Client: What surface of the target, the MepB protein from Microbacteriaceae, does this 92-residue minibinder cover?

Target: MRTLRARHRDCSEPSADATNADYGAQTLTIDGLTARLRIGRVTPRKVGLFVAVWERGDDGTTRPFAAEGDTELLLVIVRDDAQLGLFTFPRRALCEHGILSVAGEGGKRGFRLYPPWSETSSAQARRTQQWQQGYFETISDLPA

Starting binder: MRTEEELKREIERLFKEASELMERAKNFMKESKVSWKARLKFVIVSALYEQMSREIKEEGEPSSKEELEEIVFLFKAILKIMREFLEEAEER

Structure prediction before any mutation:
């Protein structure tokens, strides 16, 4: 496992995707798991961040990623004026919360993120923040 | 506060410094075994650096002083995280 394979999996070249480019879309392998990376965007005058998570099909249409596909992790980088954080969503969580489609049904092309520092007020936003909290970690404090 | 010209010069300096630290980090990743968390931190900082660099190139010159100040802030954050990564990695 310390072979060229293990090292190259960690260092696989990210595949940029112009369809989600405003969100830093990349696909890479992290410790053998296929991961999709995004940068959440702060939206003006709204709590939290938003991220696009969709792919273009062979027929040119856009669709949510499928649970039957190769998405094993979704990583979303989030920040505010003081913190840099990361959500790491496994496939199981993405399915449970309707982000991945299952058998062609459901899924989302984007969703809102509420890191712990977001001051949510609506019941829906609070419930979303609560389940997302289990997948959140702080990466670094940012300079003032 | 600072003028637009002073901010632009600072951005050039920070970008050069960030590029140099990014190169050091890439070399360290190639030559050393690093923990899963260190690799993840490097991937995150690299993604932020590349996104900011692309936005600067695509938008040309920033249109306001506030935009320049945000760019300075983000580069300083990247540099802080990069230095922390290298210090932690070099201790191993």
């Amino acid at each position: 496992m310390r072979t060229l394979r293990a090292r190259h999996r960690d260092c696989s070249e990210p595949s940029a995707d112009a369809t989600n480019a405003d969100y830093g879309a990349q696909t890479l392998t992290i410790d053998g798991l296929t991961a999709r990376l995004r940068i959440g965007r702060v939206t003006p005058r709204k709590v939290g961040l938003f991220v696009a998570v969709w792919e273009r099909g062979d027929d040119g249409t856009t669709r949510p990623f499928a649970a039957e596909g190769d998405t094993e992790l979704l990583l979303v980088i989030v920040r505010d004026d003081a913190q840099l954080g990361l959500f790491t969503f496994p496939r199981r969580a993405l399915c449970e919360h309707g982000i991945l489609s299952v058998a062609g049904e459901g899924g989302k092309r984007g969703f809102r993120l509420y890191p712990p520092w977001s001051e949510t007020s609506s019941a829906q936003a609070r419930r979303t923040q609560q389940w997302q909290q289990g997948y959140f970690e702080t990466i670094s404090d940012l300079p003032a | 506060m600072r003028t637009e010209e002073e901010l632009k010069r600072e951005i050039e300096r920070l970008f050069k410094e960030a590029s140099e630290l990014m190169e050091r980090a890439k070399n360290f990743m190639k030559e050393s075994k690093v923990s899963w968390k260190a690799r993840l931190k490097f991937v995150i900082v690299s993604a932020l650096y590349e996104q900011m660099s692309r936005e600067i190139k695509e938008e040309g010159e920033p249109s306001s002083k506030e935009e320049l100040e945000e760019i300075v802030f983000l580069f300083k954050a990247i540099l802080k995280i990069m230095r922390e990564f290298l210090e932690e990695a070099e201790e191993r």

Consultant: Its second and third helices lie over a hydrophobic patch comprising the target's strand residues Ile39, Ile77, Leu84 and Leu86, plus Ile139 and Leu142. They also reach the target's charged Asp10, Arg41, Arg79 and Asp81. Every structure and binding outcome here is predicted, not measured.

Client: In helix 2, Trp36 has no stable contact and Gln51 rests on target Ile39. Would W36L/Q51M compromise the binder's hold?

Consultant: Yes, it is predicted to. Met51 still meets Ile39 and Leu36 finds no partner, but the binder shifts. Neither mutation can be blamed individually. The starting design remains the reference, meaning the best so far.

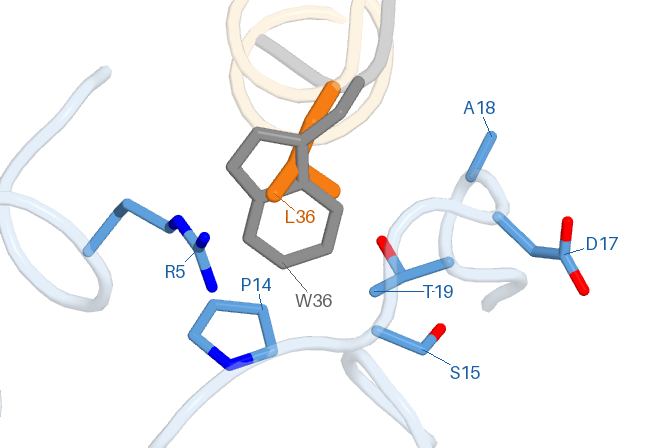
W36L near target Arg5, Pro14 and Asp17, with the old binder laid onto the new pose, the old side chain gray, the new one orange and target residues blue. In every panel, a dashed line is a polar contact in that particular model; the text follows the consensus of the predictions, so the two can differ.

Client: In helix 3, Phe73 touches target Asp81 and Leu142, and Ala77 touches Leu142. What's F73I/A77M likely to do to binding?

Consultant: Likely enhance it, so this becomes the reference. Ile73 keeps only Asp81, while Met77 spans target Leu84 and Leu142. The longer side chain plausibly fills hydrophobic space, though this step doesn't separate the mutations.

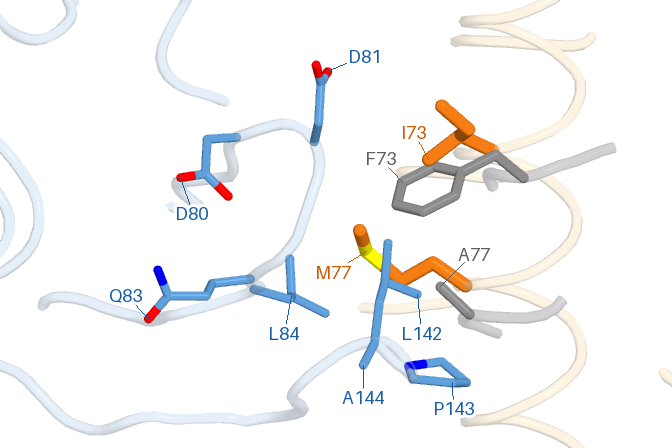
F73I/A77M with target Asp81, Leu84 and Leu142.

Client: Binder Arg39 hydrogen-bonds to the backbone of target Cys11, and Ala47 grazes the target's strands. What's your best estimate for R39N/A47V?

Consultant: Binding weakens, by this estimate. Asn39 touches Cys11 without that bond, and Val47 presses on target Gln26 and Ile39. The lost bond or crowding by valine could be responsible.

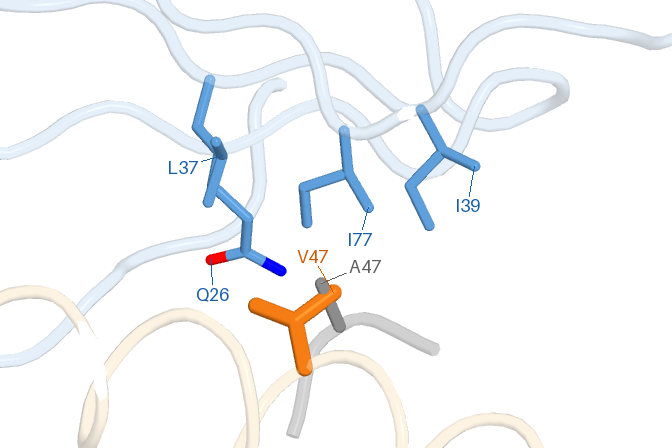
A47V with target Gln26, Leu37, Ile39 and Ile77.

Client: Gln51 now bonds to the backbone of target Asp22 besides touching Ile39. Does Q51R tend to improve or spoil binding?

Consultant: It seems to do neither in the prediction, so Gln51 stays. Arginine keeps Ile39 but loses the bond and sits near the target's positive Arg41. New contacts elsewhere, including binder Lys41 with target Leu142, may compensate.

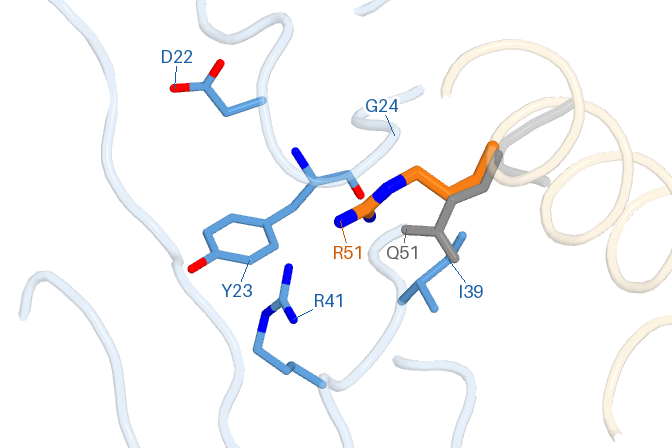
Q51R with target Asp22, Ile39 and Arg41.

Client: In helix 2, Lys37 has no lasting contact and Val43 sits against target Pro14. What does K37P/V43G do?

Consultant: It greatly weakens predicted binding. Pro37 has no partner, and Gly43 only brushes target Pro14 and Leu37. Proline and glycine both tend to destabilize helices, which may compound the lost packing.

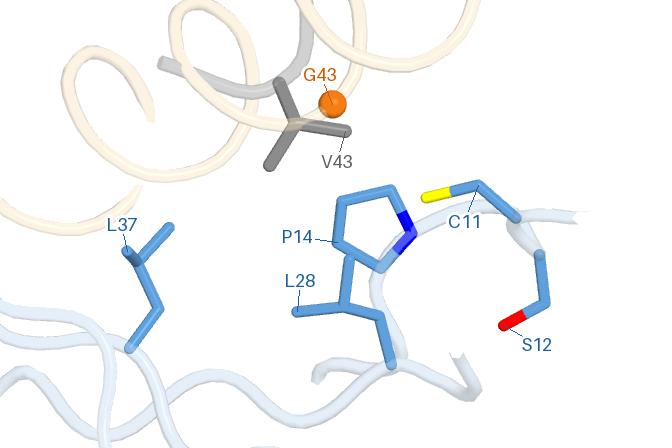
V43G with target Pro14, Leu28 and Leu37.

Client: With Val43 on target Pro14, and Met77 on target Leu84 and Leu142, does V43L/M77S bring stronger binding than the reference?

Consultant: No, computed binding weakens sharply. No reliable pose emerges, so there are no new contacts to interpret. Losing methionine's hydrophobic reach is one possible cause.

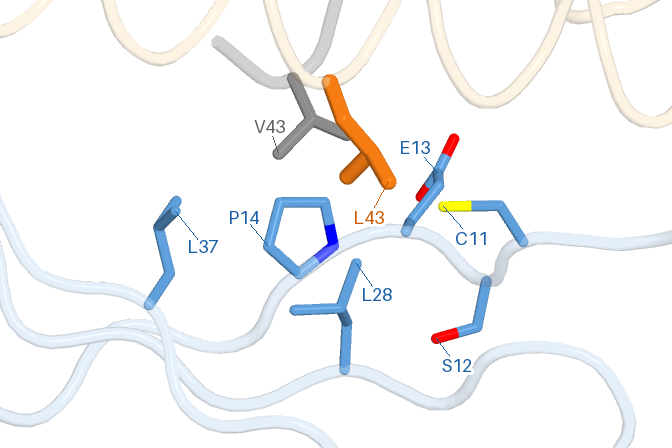
V43L laid onto the earlier design's pose, near target Pro14, Leu28 and Leu37.

Client: Would K37Q/R39E compromise the hold, given that Lys37 is unengaged and Arg39 bonds to target Cys11?

Consultant: Yes, it is expected to. Neither new residue holds a contact, and binder Trp36 loses one with target Asp10. Glutamate may be unwelcome near that acidic loop residue.

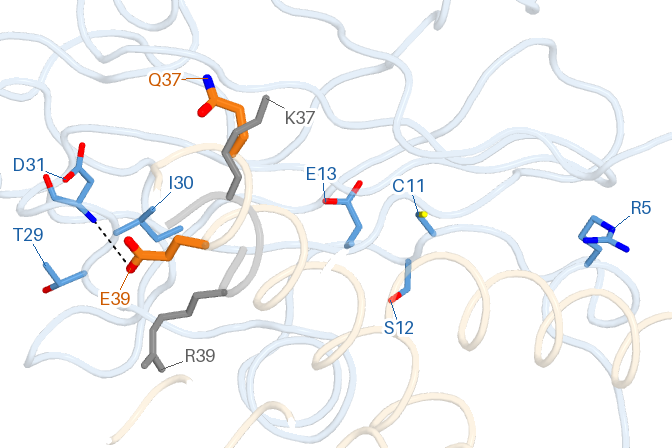
K37Q/R39E with target Cys11, Glu13 and Asp31.

Client: What's M77N alone likely to do, replacing the methionine against target Leu84 and Leu142?

Consultant: Likely diminish binding a great deal. Asn77 only skims target Ala82 and Leu84, and the modelled binder moves. This suggests that a short polar group cannot replace a long hydrophobic one here.

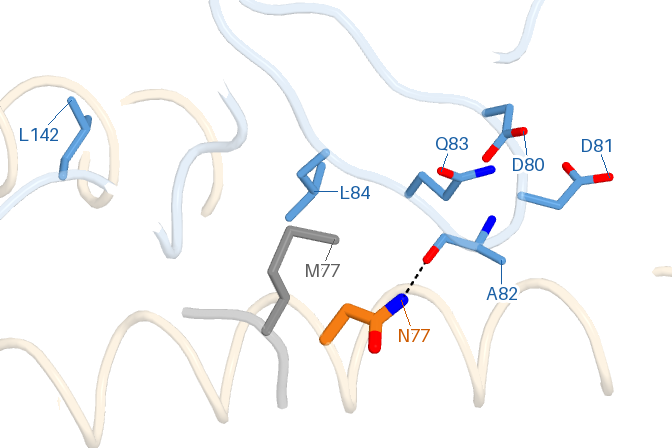
M77N with target Ala82, Leu84 and Leu142.

Client: Ile73 leans on target Asp81. Would you estimate that I73A strengthens, weakens or preserves binding?

Consultant: Preserves it, by this estimate, and the reference keeps Ile73. Alanine loses the contact, so that packing apparently contributes little.

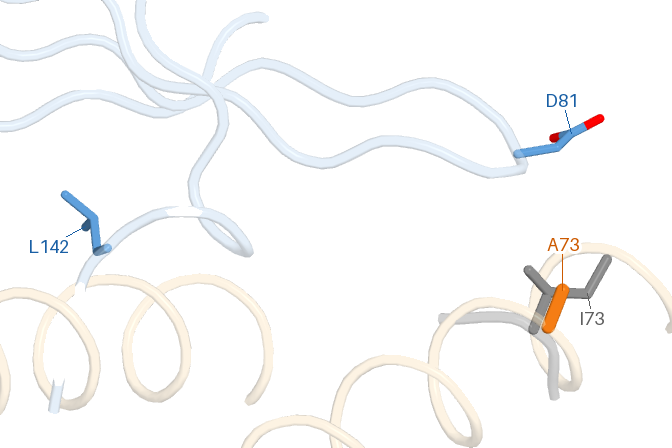
I73A with target Asp81 and Leu142.

Client: Met29, in helix 1, makes no consistent target contact. Does M29V tend to improve or spoil binding?

Consultant: It tends to improve predicted binding, and is carried forward. Val29 has no target partner either. Binder Lys41 gains target Ile139 while binder Ile81 slips from target Leu84, but the contacts don't really explain the gain.

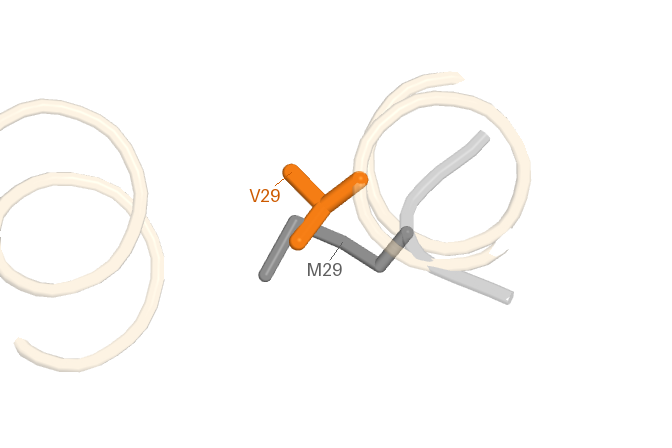
M29V, with no target residue close enough to draw.

Client: Val43 touches target Pro14, and Ile81 now just grazes target Leu84. What does V43M/I81S do?

Consultant: It severely weakens modelled binding. Met43 reaches target Pro14 and Leu28, Ser81 still grazes Leu84, and binder Gln51 loses its backbone bond. Methionine may be too bulky, or serine may undermine the binder's own packing.

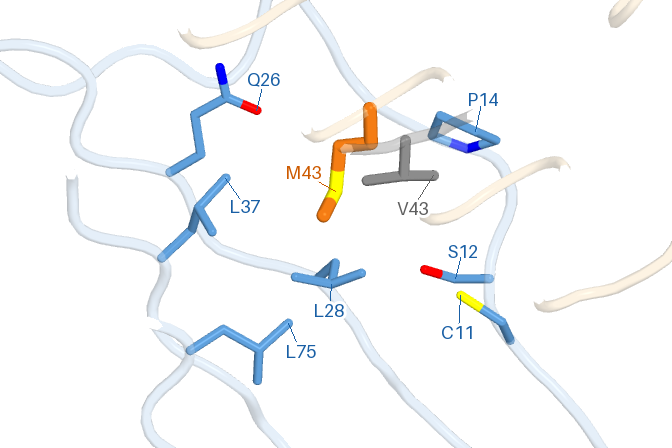
V43M with target Pro14 and Leu28.

Client: In helix 3, Leu74 lies against target Arg79 and Lys80 has no stable partner. Does L74M/K80Q bring stronger binding than the reference?

Consultant: No, predicted binding weakens. Met74 keeps Arg79 and Gln80 stays unengaged. Binder Leu48 loses target Ile77, which might matter, but the cause is unclear.

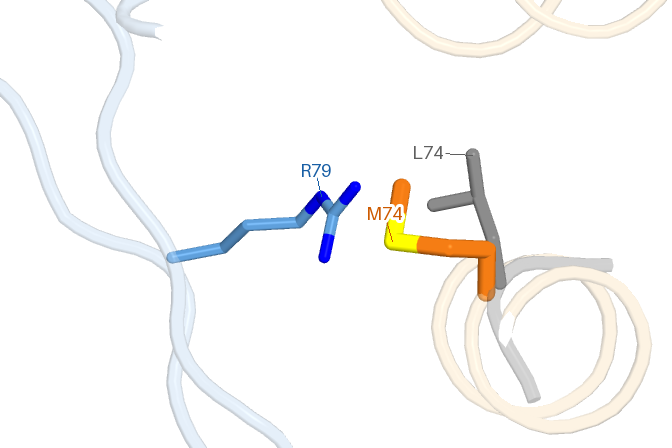
L74M with target Arg79.

Client: Trp36 now touches target Arg9, Asp10 and Ile30, while Glu70 in helix 3 holds nothing steadily. Would W36L/E70D compromise the hold?

Consultant: Unlikely; the hold is predicted to tighten, making this the reference. Leu36 keeps those partners and adds target Cys11. Asp70 forms a salt bridge with target Arg79, despite the like charge of target Asp81 nearby. The bridge is a plausible reason, but neither mutation is isolated, and W36L also appeared in an earlier, losing pair.

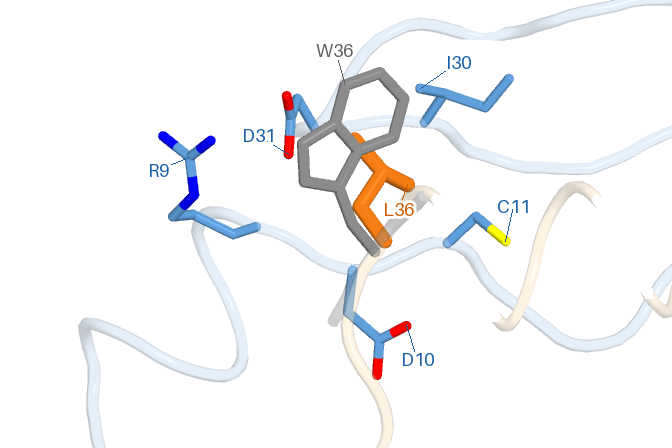
W36L with target Arg9, Asp10, Cys11 and Ile30.

Client: Binder Glu55 and Asp70 form salt bridges with target Arg41 and Arg79, respectively. What's E55S/D70V likely to do?

Consultant: It is expected to diminish binding greatly. Ser55 loses contact and Val70 hardly reaches Arg79. Removing both charge pairs probably explains it, though their shares are unknown.

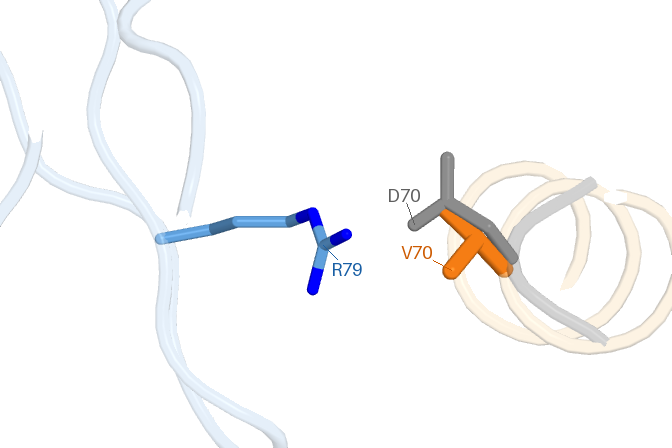
D70V near target Arg79, with the old binder laid onto the new pose.

Client: In helix 2, Ser46 has no regular partner, and Ala47 brushes target Gln26, Leu37, Ile39 and Ile77. Your best estimate for S46K/A47F?

Consultant: Much weaker binding, by this estimate. Phe47 packs against those same residues, but the binder shifts and its Leu36 leaves the target's Arg9 to Cys11 loop. The ring may act as a wedge.

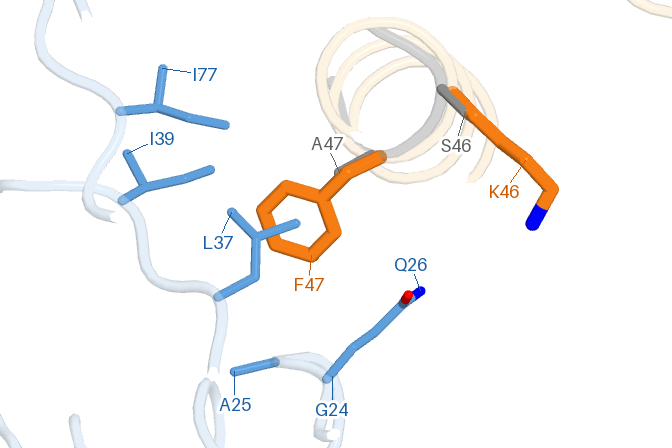
S46K/A47F near target Gln26, Leu37, Ile39 and Ile77, with the old binder laid onto the new pose.

Client: Neither Ser46 nor Lys80 steadily touches the target. Does S46K/K80Q tend to improve or spoil binding?

Consultant: It tends to spoil predicted binding. Neither replacement engages the target, yet binder Leu36 loses target Arg9 and Cys11, for no evident reason. The drop is smaller than with S46K/A47F, which suggests Phe47 adds harm in that step.

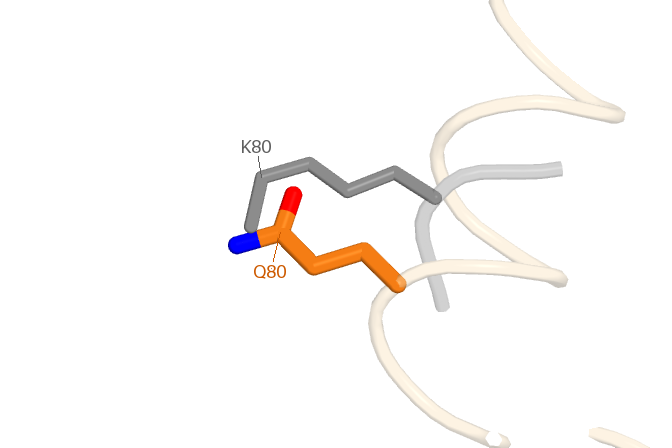
K80Q, with no target residue close enough to draw.

Client: Which design comes out best overall?

Consultant: The one carrying M29V/W36L/E70D/F73I/A77M. It is predicted to bind far better than the start, with a confidently modelled interface.

Its sequence: MRTEEELKREIERLFKEASELMERAKNFVKESKVSLKARLKFVIVSALYEQMSREIKEEGEPSSKEELEDIVILFKMILKIMREFLEEAEER

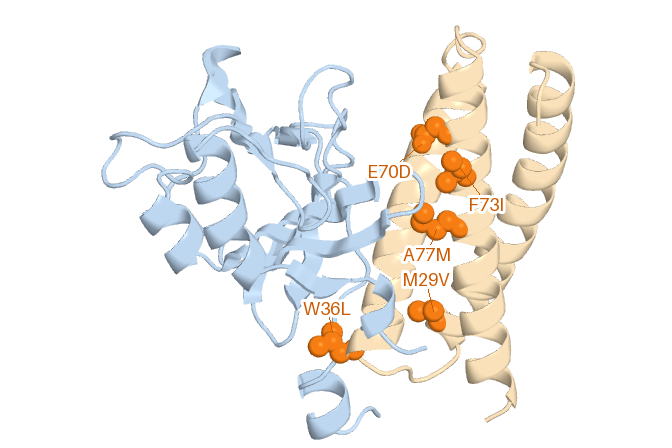
The whole final complex, with the target pale blue, the binder pale orange and side chains that differ from the start as orange spheres.

Client: So what does this target want from a binder?

Consultant: The predictions favor a hydrophobic center. Binder Ile44 and Leu48, never varied, cover the strands around target Ile77, and a long nonpolar side chain at binder position 77 reaches target Leu84. Around that center they favor complementary charges, with binder Arg39, Glu55 and Asp70 facing target Asp10, Arg41 and Arg79, respectively.

The favored binder also has Leu36 against the target's loop, a modest Val43, a small Ala47 and, for unclear reasons, Val29. Position 73 tolerates alanine, and 51 tolerates arginine.

The clearest thing to avoid is a short polar residue at 77. On the less certain evidence of paired mutations, the predictions also disfavor removing the salt bridges, adding bulk at 43 or 47, putting proline and glycine into helix 2, and assuming that positions with little target contact, such as 46, 80 and 81, are free to change.